User: The target is a bacterial toxin, possibly just one domain of it: MPEILIRPRAREDLKAIWRYTLRQWGERQADLYLQQLDHGIRSLADFPELGVPCDQIRAGYRKLHVNRHLIFYRRDDSRVEIVRVLHQAMDIESHL

The starting nanobody, numbered sequentially along its chain, is: QVQLQESGGGLVEAGGSLRLSCLGSGLISSFKALGWFRQAPGKEREFVASILSIGDTTNYADSVKGRFTISRDNAKNTVYLQMSSLKPEDTAVYYCAGPRQGRPTVWGQGTQVTVSS

A model of the two together, with the target as the first chain:
Amino acid sequence: MPEILIRPRAREDLKAIWRYTLRQWGERQADLYLQQLDHGIRSLADFPELGVPCDQIRAGYRKLHVNRHLIFYRRDDSRVEIVRVLHQAMDIESHL
Amino acid sequence: QVQLQESGGGLVEAGGSLRLSCLGSGLISSFKALGWFRQAPGKEREFVASILSIGDTTNYADSVKGRFTISRDNAKNTVYLQMSSLKPEDTAVYYCAGPRQGRPTVWGQGTQVTVSS
Repeated sequence: MPEILIRPRAREDLKAIWRYTLRQWGERQADLYLQQLDHGIRSLADFPELGVPCDQIRAGYRKLHVNRHLIFYRRDDSRVEIVRVLHQAMDIESHL
Repeated sequence: QVQLQESGGGLVEAGGSLRLSCLGSGLISSFKALGWFRQAPGKEREFVASILSIGDTTNYADSVKGRFTISRDNAKNTVYLQMSSLKPEDTAVYYCAGPRQGRPTVWGQGTQVTVSS
């Protein structure tokens, strides 16, 4: 089973999503939303091919849509690396 | 242990529709995620669509977005791929697959879809 590596920048993305969701909808909704993102990340550990290839943006990258966010990652034989977690409305190329 | 079985493939004219089914021998709801993949002759297997067990979490390859819909019916222990506006480029063997914790991904046997022009 591949290891999951969350890049520091992706970790900051998750913290920012938590803080934003907390401000807008409260702790229960923020916890639920992050739980769903975590579910997506853990599913990639079990099956990295679940995400959509997005080589046109960056060679070797894939993305997984969870609610209103995209989890960008890359994989190799030994690990899945979470690169960014961006809102679906963002200009992806400028933020990768 | 869960096994997956695809069905619903066949020959269809361009512009037509097909609905593929992926039936699990165990509870399909126990999968964190299930995906559809396809492989045309001489090509590598490619991602088509995926669905996770919680949240609003469907994903589609750009080539099928707007034409294909993935869904799950836990009561029938089945994941579906509704295909519409089919094109000759959609011709392939379609596979469903899902992860198993600590074990290799489960893949179905595949179902042939052939779209005639």

Advisor: All structures and binding changes discussed here are computed predictions, not laboratory measurements.

User: The first round is S50F/T105Y. In the binder, S50 of CDR2 touches target L50 and hydrogen bonds to its backbone, while T105 of CDR3 rests against target F47. What happens?

Advisor: The pair is predicted to impair binding severely, and the nanobody can no longer be placed reliably. F50 lacks serine's hydroxyl and may be too bulky, but either substitution could be responsible.

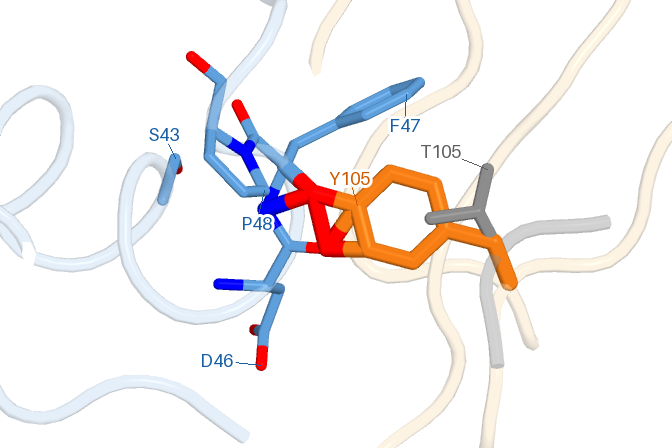
T105Y is shown near target S43, D46, F47 and P48, with the old side chain gray, the new one orange and target residues blue. Throughout, dashed lines are the polar contacts of just the one model drawn; the text counts only contacts that most of the models share.

User: What about A33F in CDR1, where the alanine touches target L50?

Advisor: Predicted affinity is far lower, with no dependable binding pose. The space beside target L50 probably cannot hold an aromatic ring.

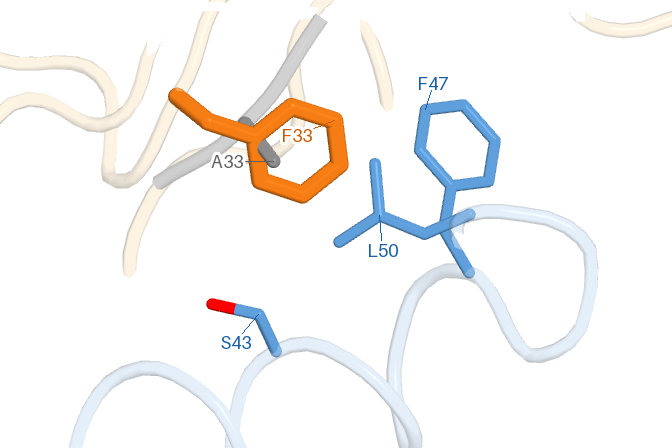
A33F is shown with target S43, F47 and L50.

User: In CDR2, T57 lies against target V66. How does T57S fare?

Advisor: It is predicted to improve binding, and this design becomes the parent sequence. S57 keeps the V66 contact and adds a hydrogen bond to the backbone of target H65. Losing the methyl group may let the hydroxyl approach that strand more easily.

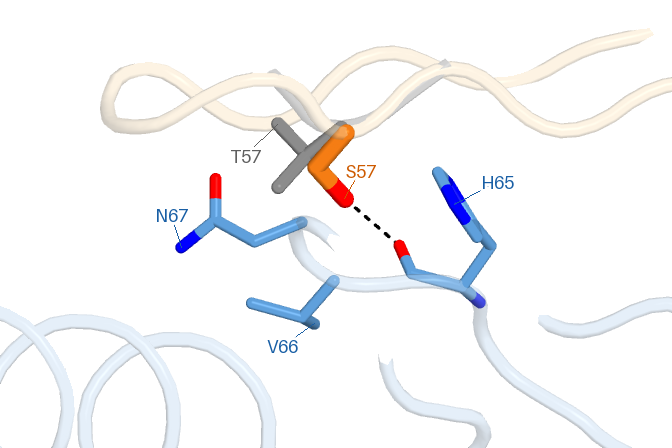
T57S is shown with target H65, V66 and N67.

User: S50R/S57L replaces the serines that hydrogen bond to the backbones of target L50 and H65, respectively. What is the result?

Advisor: This variant is expected to bind much more weakly, and its placement is uncertain. Both hydroxyls give way to larger side chains, so lost hydrogen bonds and crowding are plausible causes.

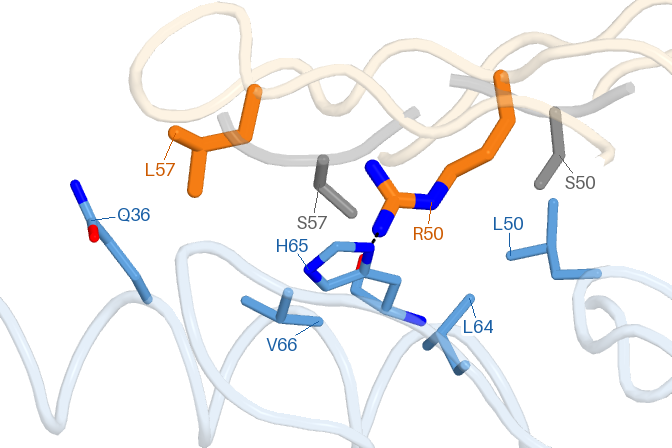
S50R/S57L is shown with target Q36, L50, L64, H65 and V66.

User: And S50H/I54L? Binder S50 bonds to target L50, and I54 in CDR2 leans on the helix residues Q36 and H39.

Advisor: A large drop in affinity is predicted. H50 preserves the backbone hydrogen bond, and L54 additionally reaches target Q35. However, the binder's framework loses contacts: F37 with target E49, and F47 with target L50 and G51. The histidine may wedge the surfaces apart, though its effect is not isolated.

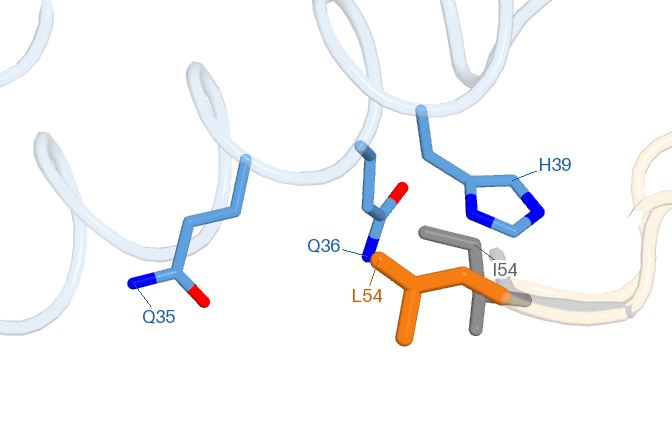
I54L is shown with target Q35, Q36 and H39.

User: What does A33S do to the alanine beside target L50?

Advisor: It is predicted to be tolerated, with no real gain, so the parent sequence stays. S33 still touches L50, suggesting that a small polar residue fits here too.

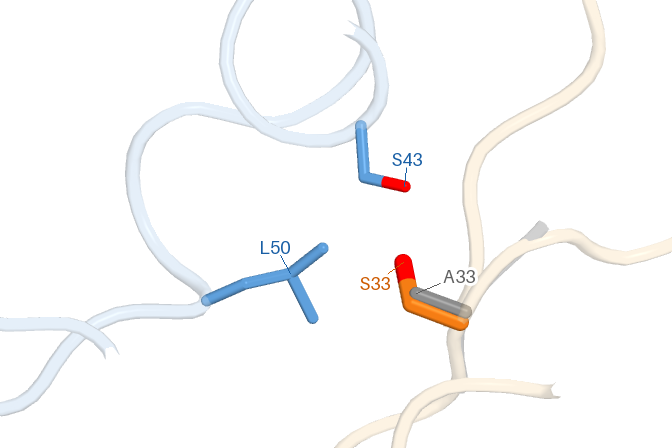
A33S is shown with target S43 and L50.

User: K32 in CDR1 forms a salt bridge with target D46, touches target H39 and bonds to it through its own backbone. What about K32Y?

Advisor: The substitution is expected to reduce affinity. Y32 keeps the H39 interactions and reaches target R42 and S43, but the salt bridge disappears. In this pose, the ring's extra contact apparently does not replace the charge pair.

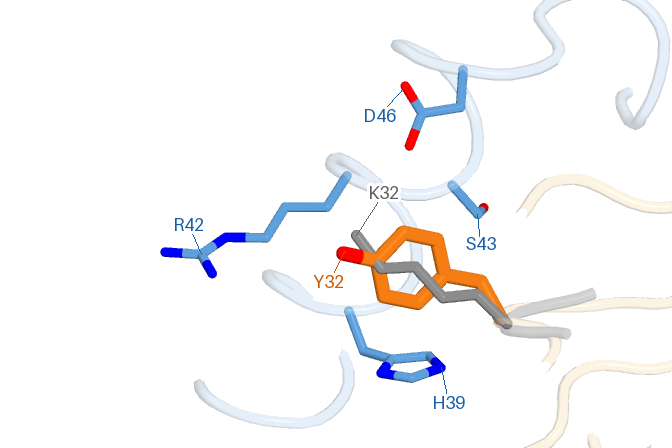
K32Y is shown with target H39, R42, S43 and D46.

User: K32L/S57R changes that same lysine, along with the serine contacting target H65 and V66. How does it compare?

Advisor: Predicted affinity is about unchanged, and neither substitution is kept. The nanobody docks differently, with L32 against target L50 and R57 lacking any persistent partner. The result therefore says little about whether the lysine is dispensable in the original pose.

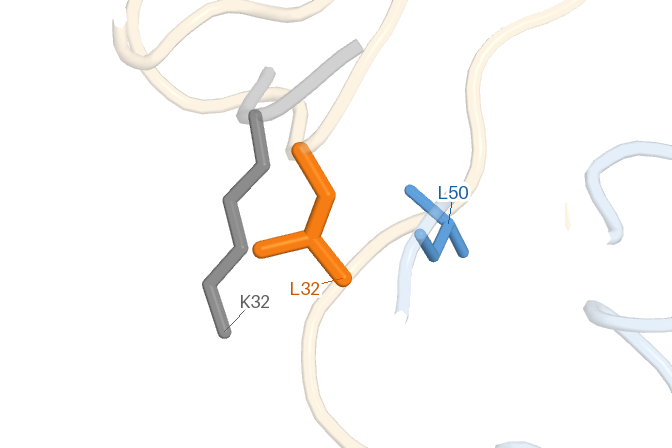
K32L is shown near target L50, with the old binder superimposed on the new pose.

User: Next is G35A/L52T. G35 in CDR1 only grazes target L50, while L52 in CDR2 contacts target H39 and L64.

Advisor: Together they are predicted to be highly damaging, leaving no trustworthy pose. The added methyl at 35 might crowd target L50, or the shorter, polar T52 might fail to fill the leucine's space.

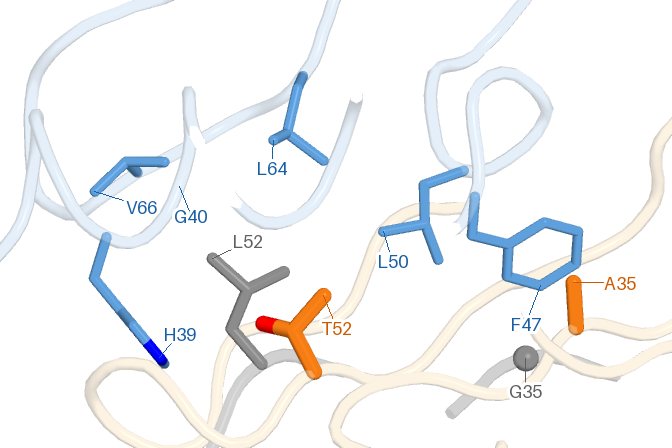
G35A/L52T is shown with target H39, G40, F47, L50, L64 and V66.

User: What about L52Y/S57T, changing the leucine between target H39 and L64 and the serine next to target H65 and V66?

Advisor: Binding is predicted to be far weaker, without a well-defined complex. Since T57 merely restores the starting residue, tyrosine is the likelier main cause, perhaps because it overfills the site.

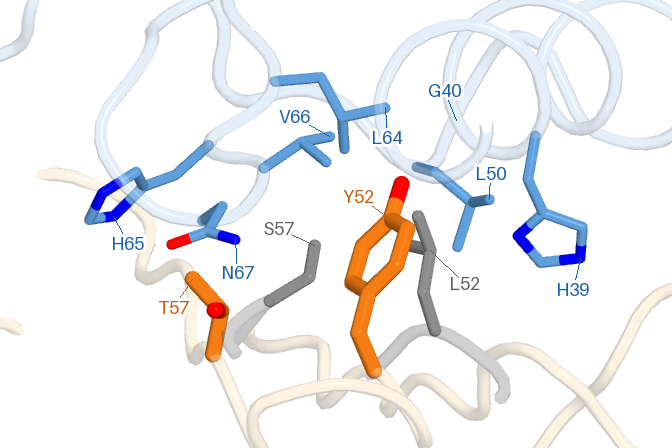
L52Y/S57T is shown with target H39, G40, L50, L64, H65, V66 and N67.

User: L52D/S53A alters that leucine and its CDR2 neighbor, which hydrogen bonds to target H39. What follows?

Advisor: The pair is expected to reduce affinity sharply. The pose shifts, and neither new residue stays in contact with the target. A charge beside hydrophobic target L64 is probably unfavorable, although the lost serine hydroxyl may also matter.

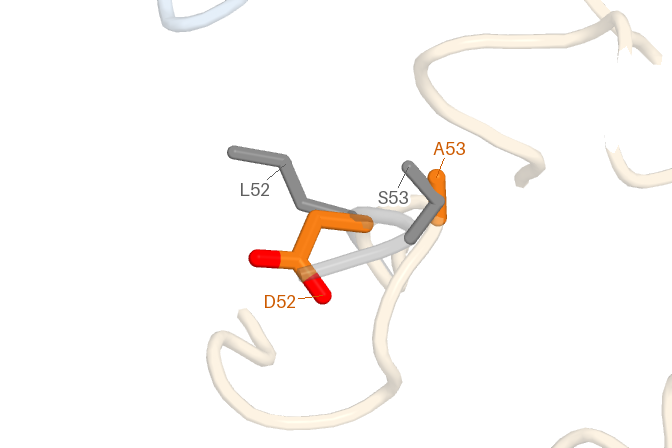
L52D/S53A is shown with the old binder superimposed on the new pose and no target residue near enough to draw.

User: How does A33T do at the position touching target L50?

Advisor: It is predicted to impair binding greatly. T33 still touches L50, but binder F47 loses target G51 and P53. With serine tolerated and phenylalanine disfavored, the limit appears to be size: even threonine's branch may displace the neighboring framework.

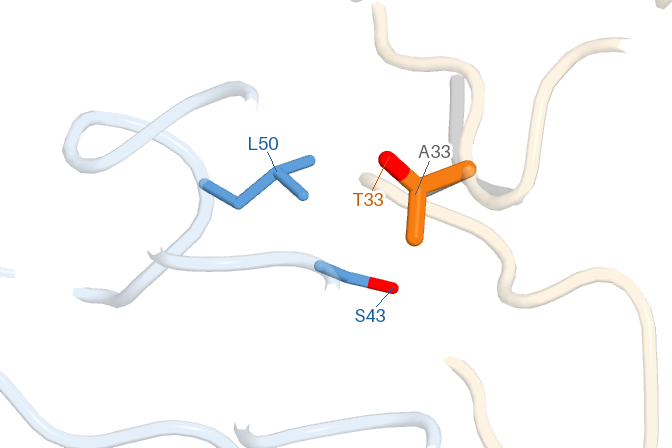
A33T is shown with target S43 and L50.

User: Now S53T/P99V. Binder S53 hydrogen bonds to target H39, and P99 in CDR3 sits against target D46 and F47.

Advisor: This combination is predicted to bind more tightly and becomes the parent sequence. V99 keeps the proline's contacts, while T53 only brushes H39. Binder K32 gains a hydrogen bond to the backbone of target R42, although L52 loses target L64 and I54 loses target Q36. These mixed changes do not clearly explain the gain or credit either substitution.

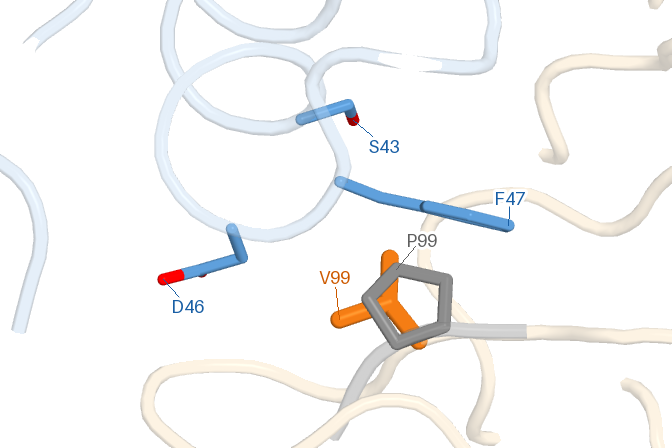
P99V is shown with target S43, D46 and F47.

User: What about G55N/T105K? G55 in CDR2 hardly reaches target Q36, and T105 contacts target F47.

Advisor: The pair is expected to enhance affinity, and both substitutions join the parent sequence. N55 lies against Q36 and hydrogen bonds to it, while binder I54 now meets target Q35 and Q36. K105 keeps F47 and forms a salt bridge with target E49. Either new polar interaction could help.

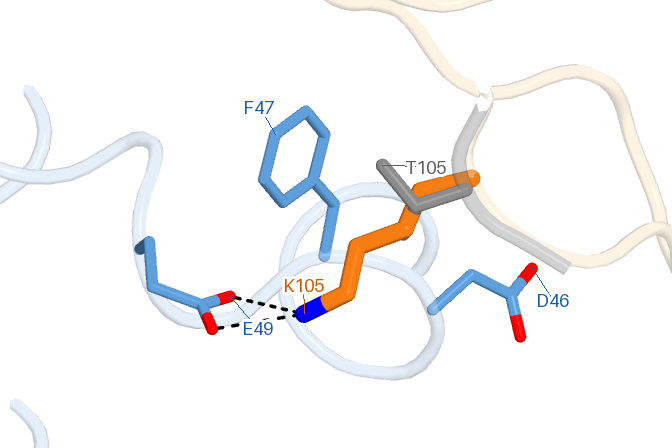
T105K is shown with target D46, F47 and E49.

User: S57N/T58I comes next, in CDR2. S57 now hydrogen bonds to the backbone of target N67, and T58 uses its own backbone to bond to target H65.

Advisor: Predicted affinity is lower. N57 bonds to the backbones of H65 and N67 and touches target V66, but I58 scarcely meets H65. Binder I54 also loses target Q35 and Q36, and L52 loses V66. The loop may shift enough to outweigh its new hydrogen bonds.

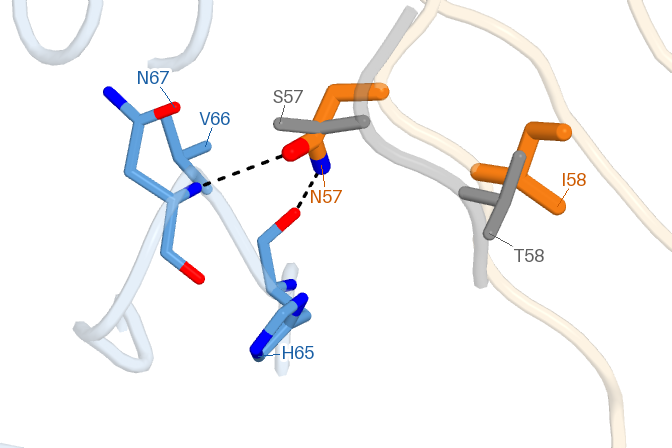
S57N/T58I is shown with target H65, V66 and N67.

User: And S50E/L52M? The serine bonds to target L50, and the leucine currently rests on target L64 and V66.

Advisor: These are predicted to be very damaging, and no reliable arrangement emerges. Every larger residue tried at binder position 50 belongs to a much poorer design, which suggests tight space, though each came with another substitution.

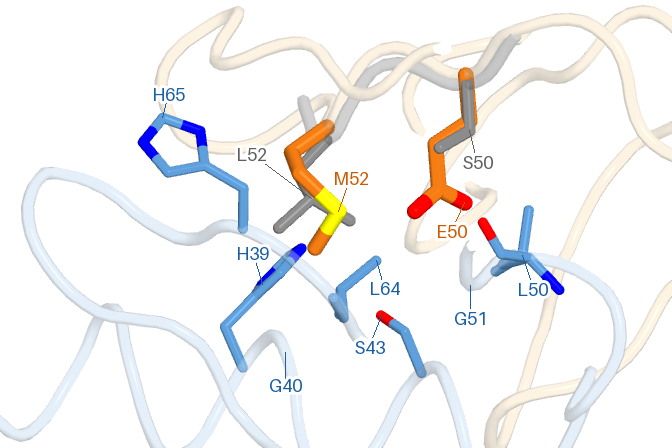
S50E/L52M is shown on the earlier design's pose, with target H39, G40, S43, L50, G51, L64 and H65.

User: K105T reverts the lysine that touches target F47 and pairs with target E49. What changes?

Advisor: The reversion is predicted to be neutral, so the parent sequence retains K105. T105 keeps F47 but loses the salt bridge, and other contacts rearrange. That bridge thus seems dispensable, pointing to G55N as the likelier source of the earlier gain.

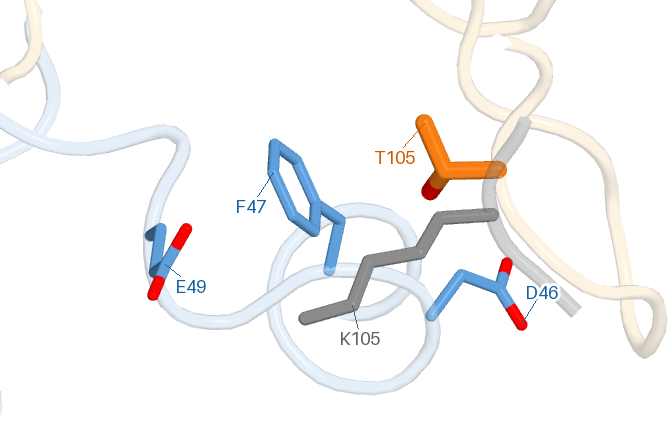
K105T is shown with target D46, F47 and E49.

User: What about R103V in CDR3, where the arginine has no lasting target contact?

Advisor: Affinity is expected to stay about the same, and the substitution is not carried forward. V103 also stays clear of the target, so this side chain probably contributes little.

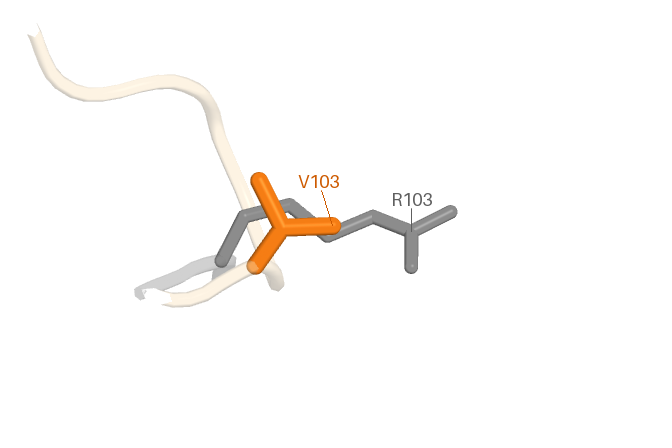
R103V is shown with no target residue close enough to draw.

User: Which design is best overall?

Advisor: The best carries S53T/G55N/T57S/P99V/T105K and is predicted to bind far more tightly than the start, with a confidently modelled interface: QVQLQESGGGLVEAGGSLRLSCLGSGLISSFKALGWFRQAPGKEREFVASILTINDSTNYADSVKGRFTISRDNAKNTVYLQMSSLKPEDTAVYYCAGVRQGRPKVWGQGTQVTVSS

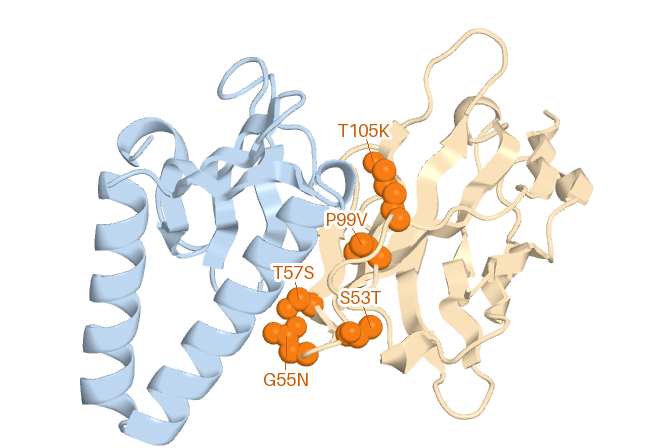
The final complex is shown with the target pale blue, the binder pale orange and side chains that differ from the start as orange spheres.

User: What does this target want from a binder?

Advisor: The predictions favor close hydrophobic coverage of target F47, L50, V52 and P53. Binder F37, A97, V99 and W107 surround target F47, while binder F47 covers the other three. Beside target L50, they favor alanine or serine at binder position 33 and the original serine at 50.

Along the target strand and loop from L64 to N67, the favored arrangement has leucine at binder position 52, with S57, T58 and N59 supplying hydrogen bonds. On the target helix, binder I54 covers Q35, Q36 and H39, the amide of N55 pairs with Q36, and a positive K32 meets D46. Charge at binder positions 103 and 105 appears optional.

The predictions argue against branched or bulky residues at binder position 33 and tyrosine at 32 or 52. Less certainly, because the evidence comes from paired substitutions, they also disfavor enlarging S50 or otherwise replacing L52.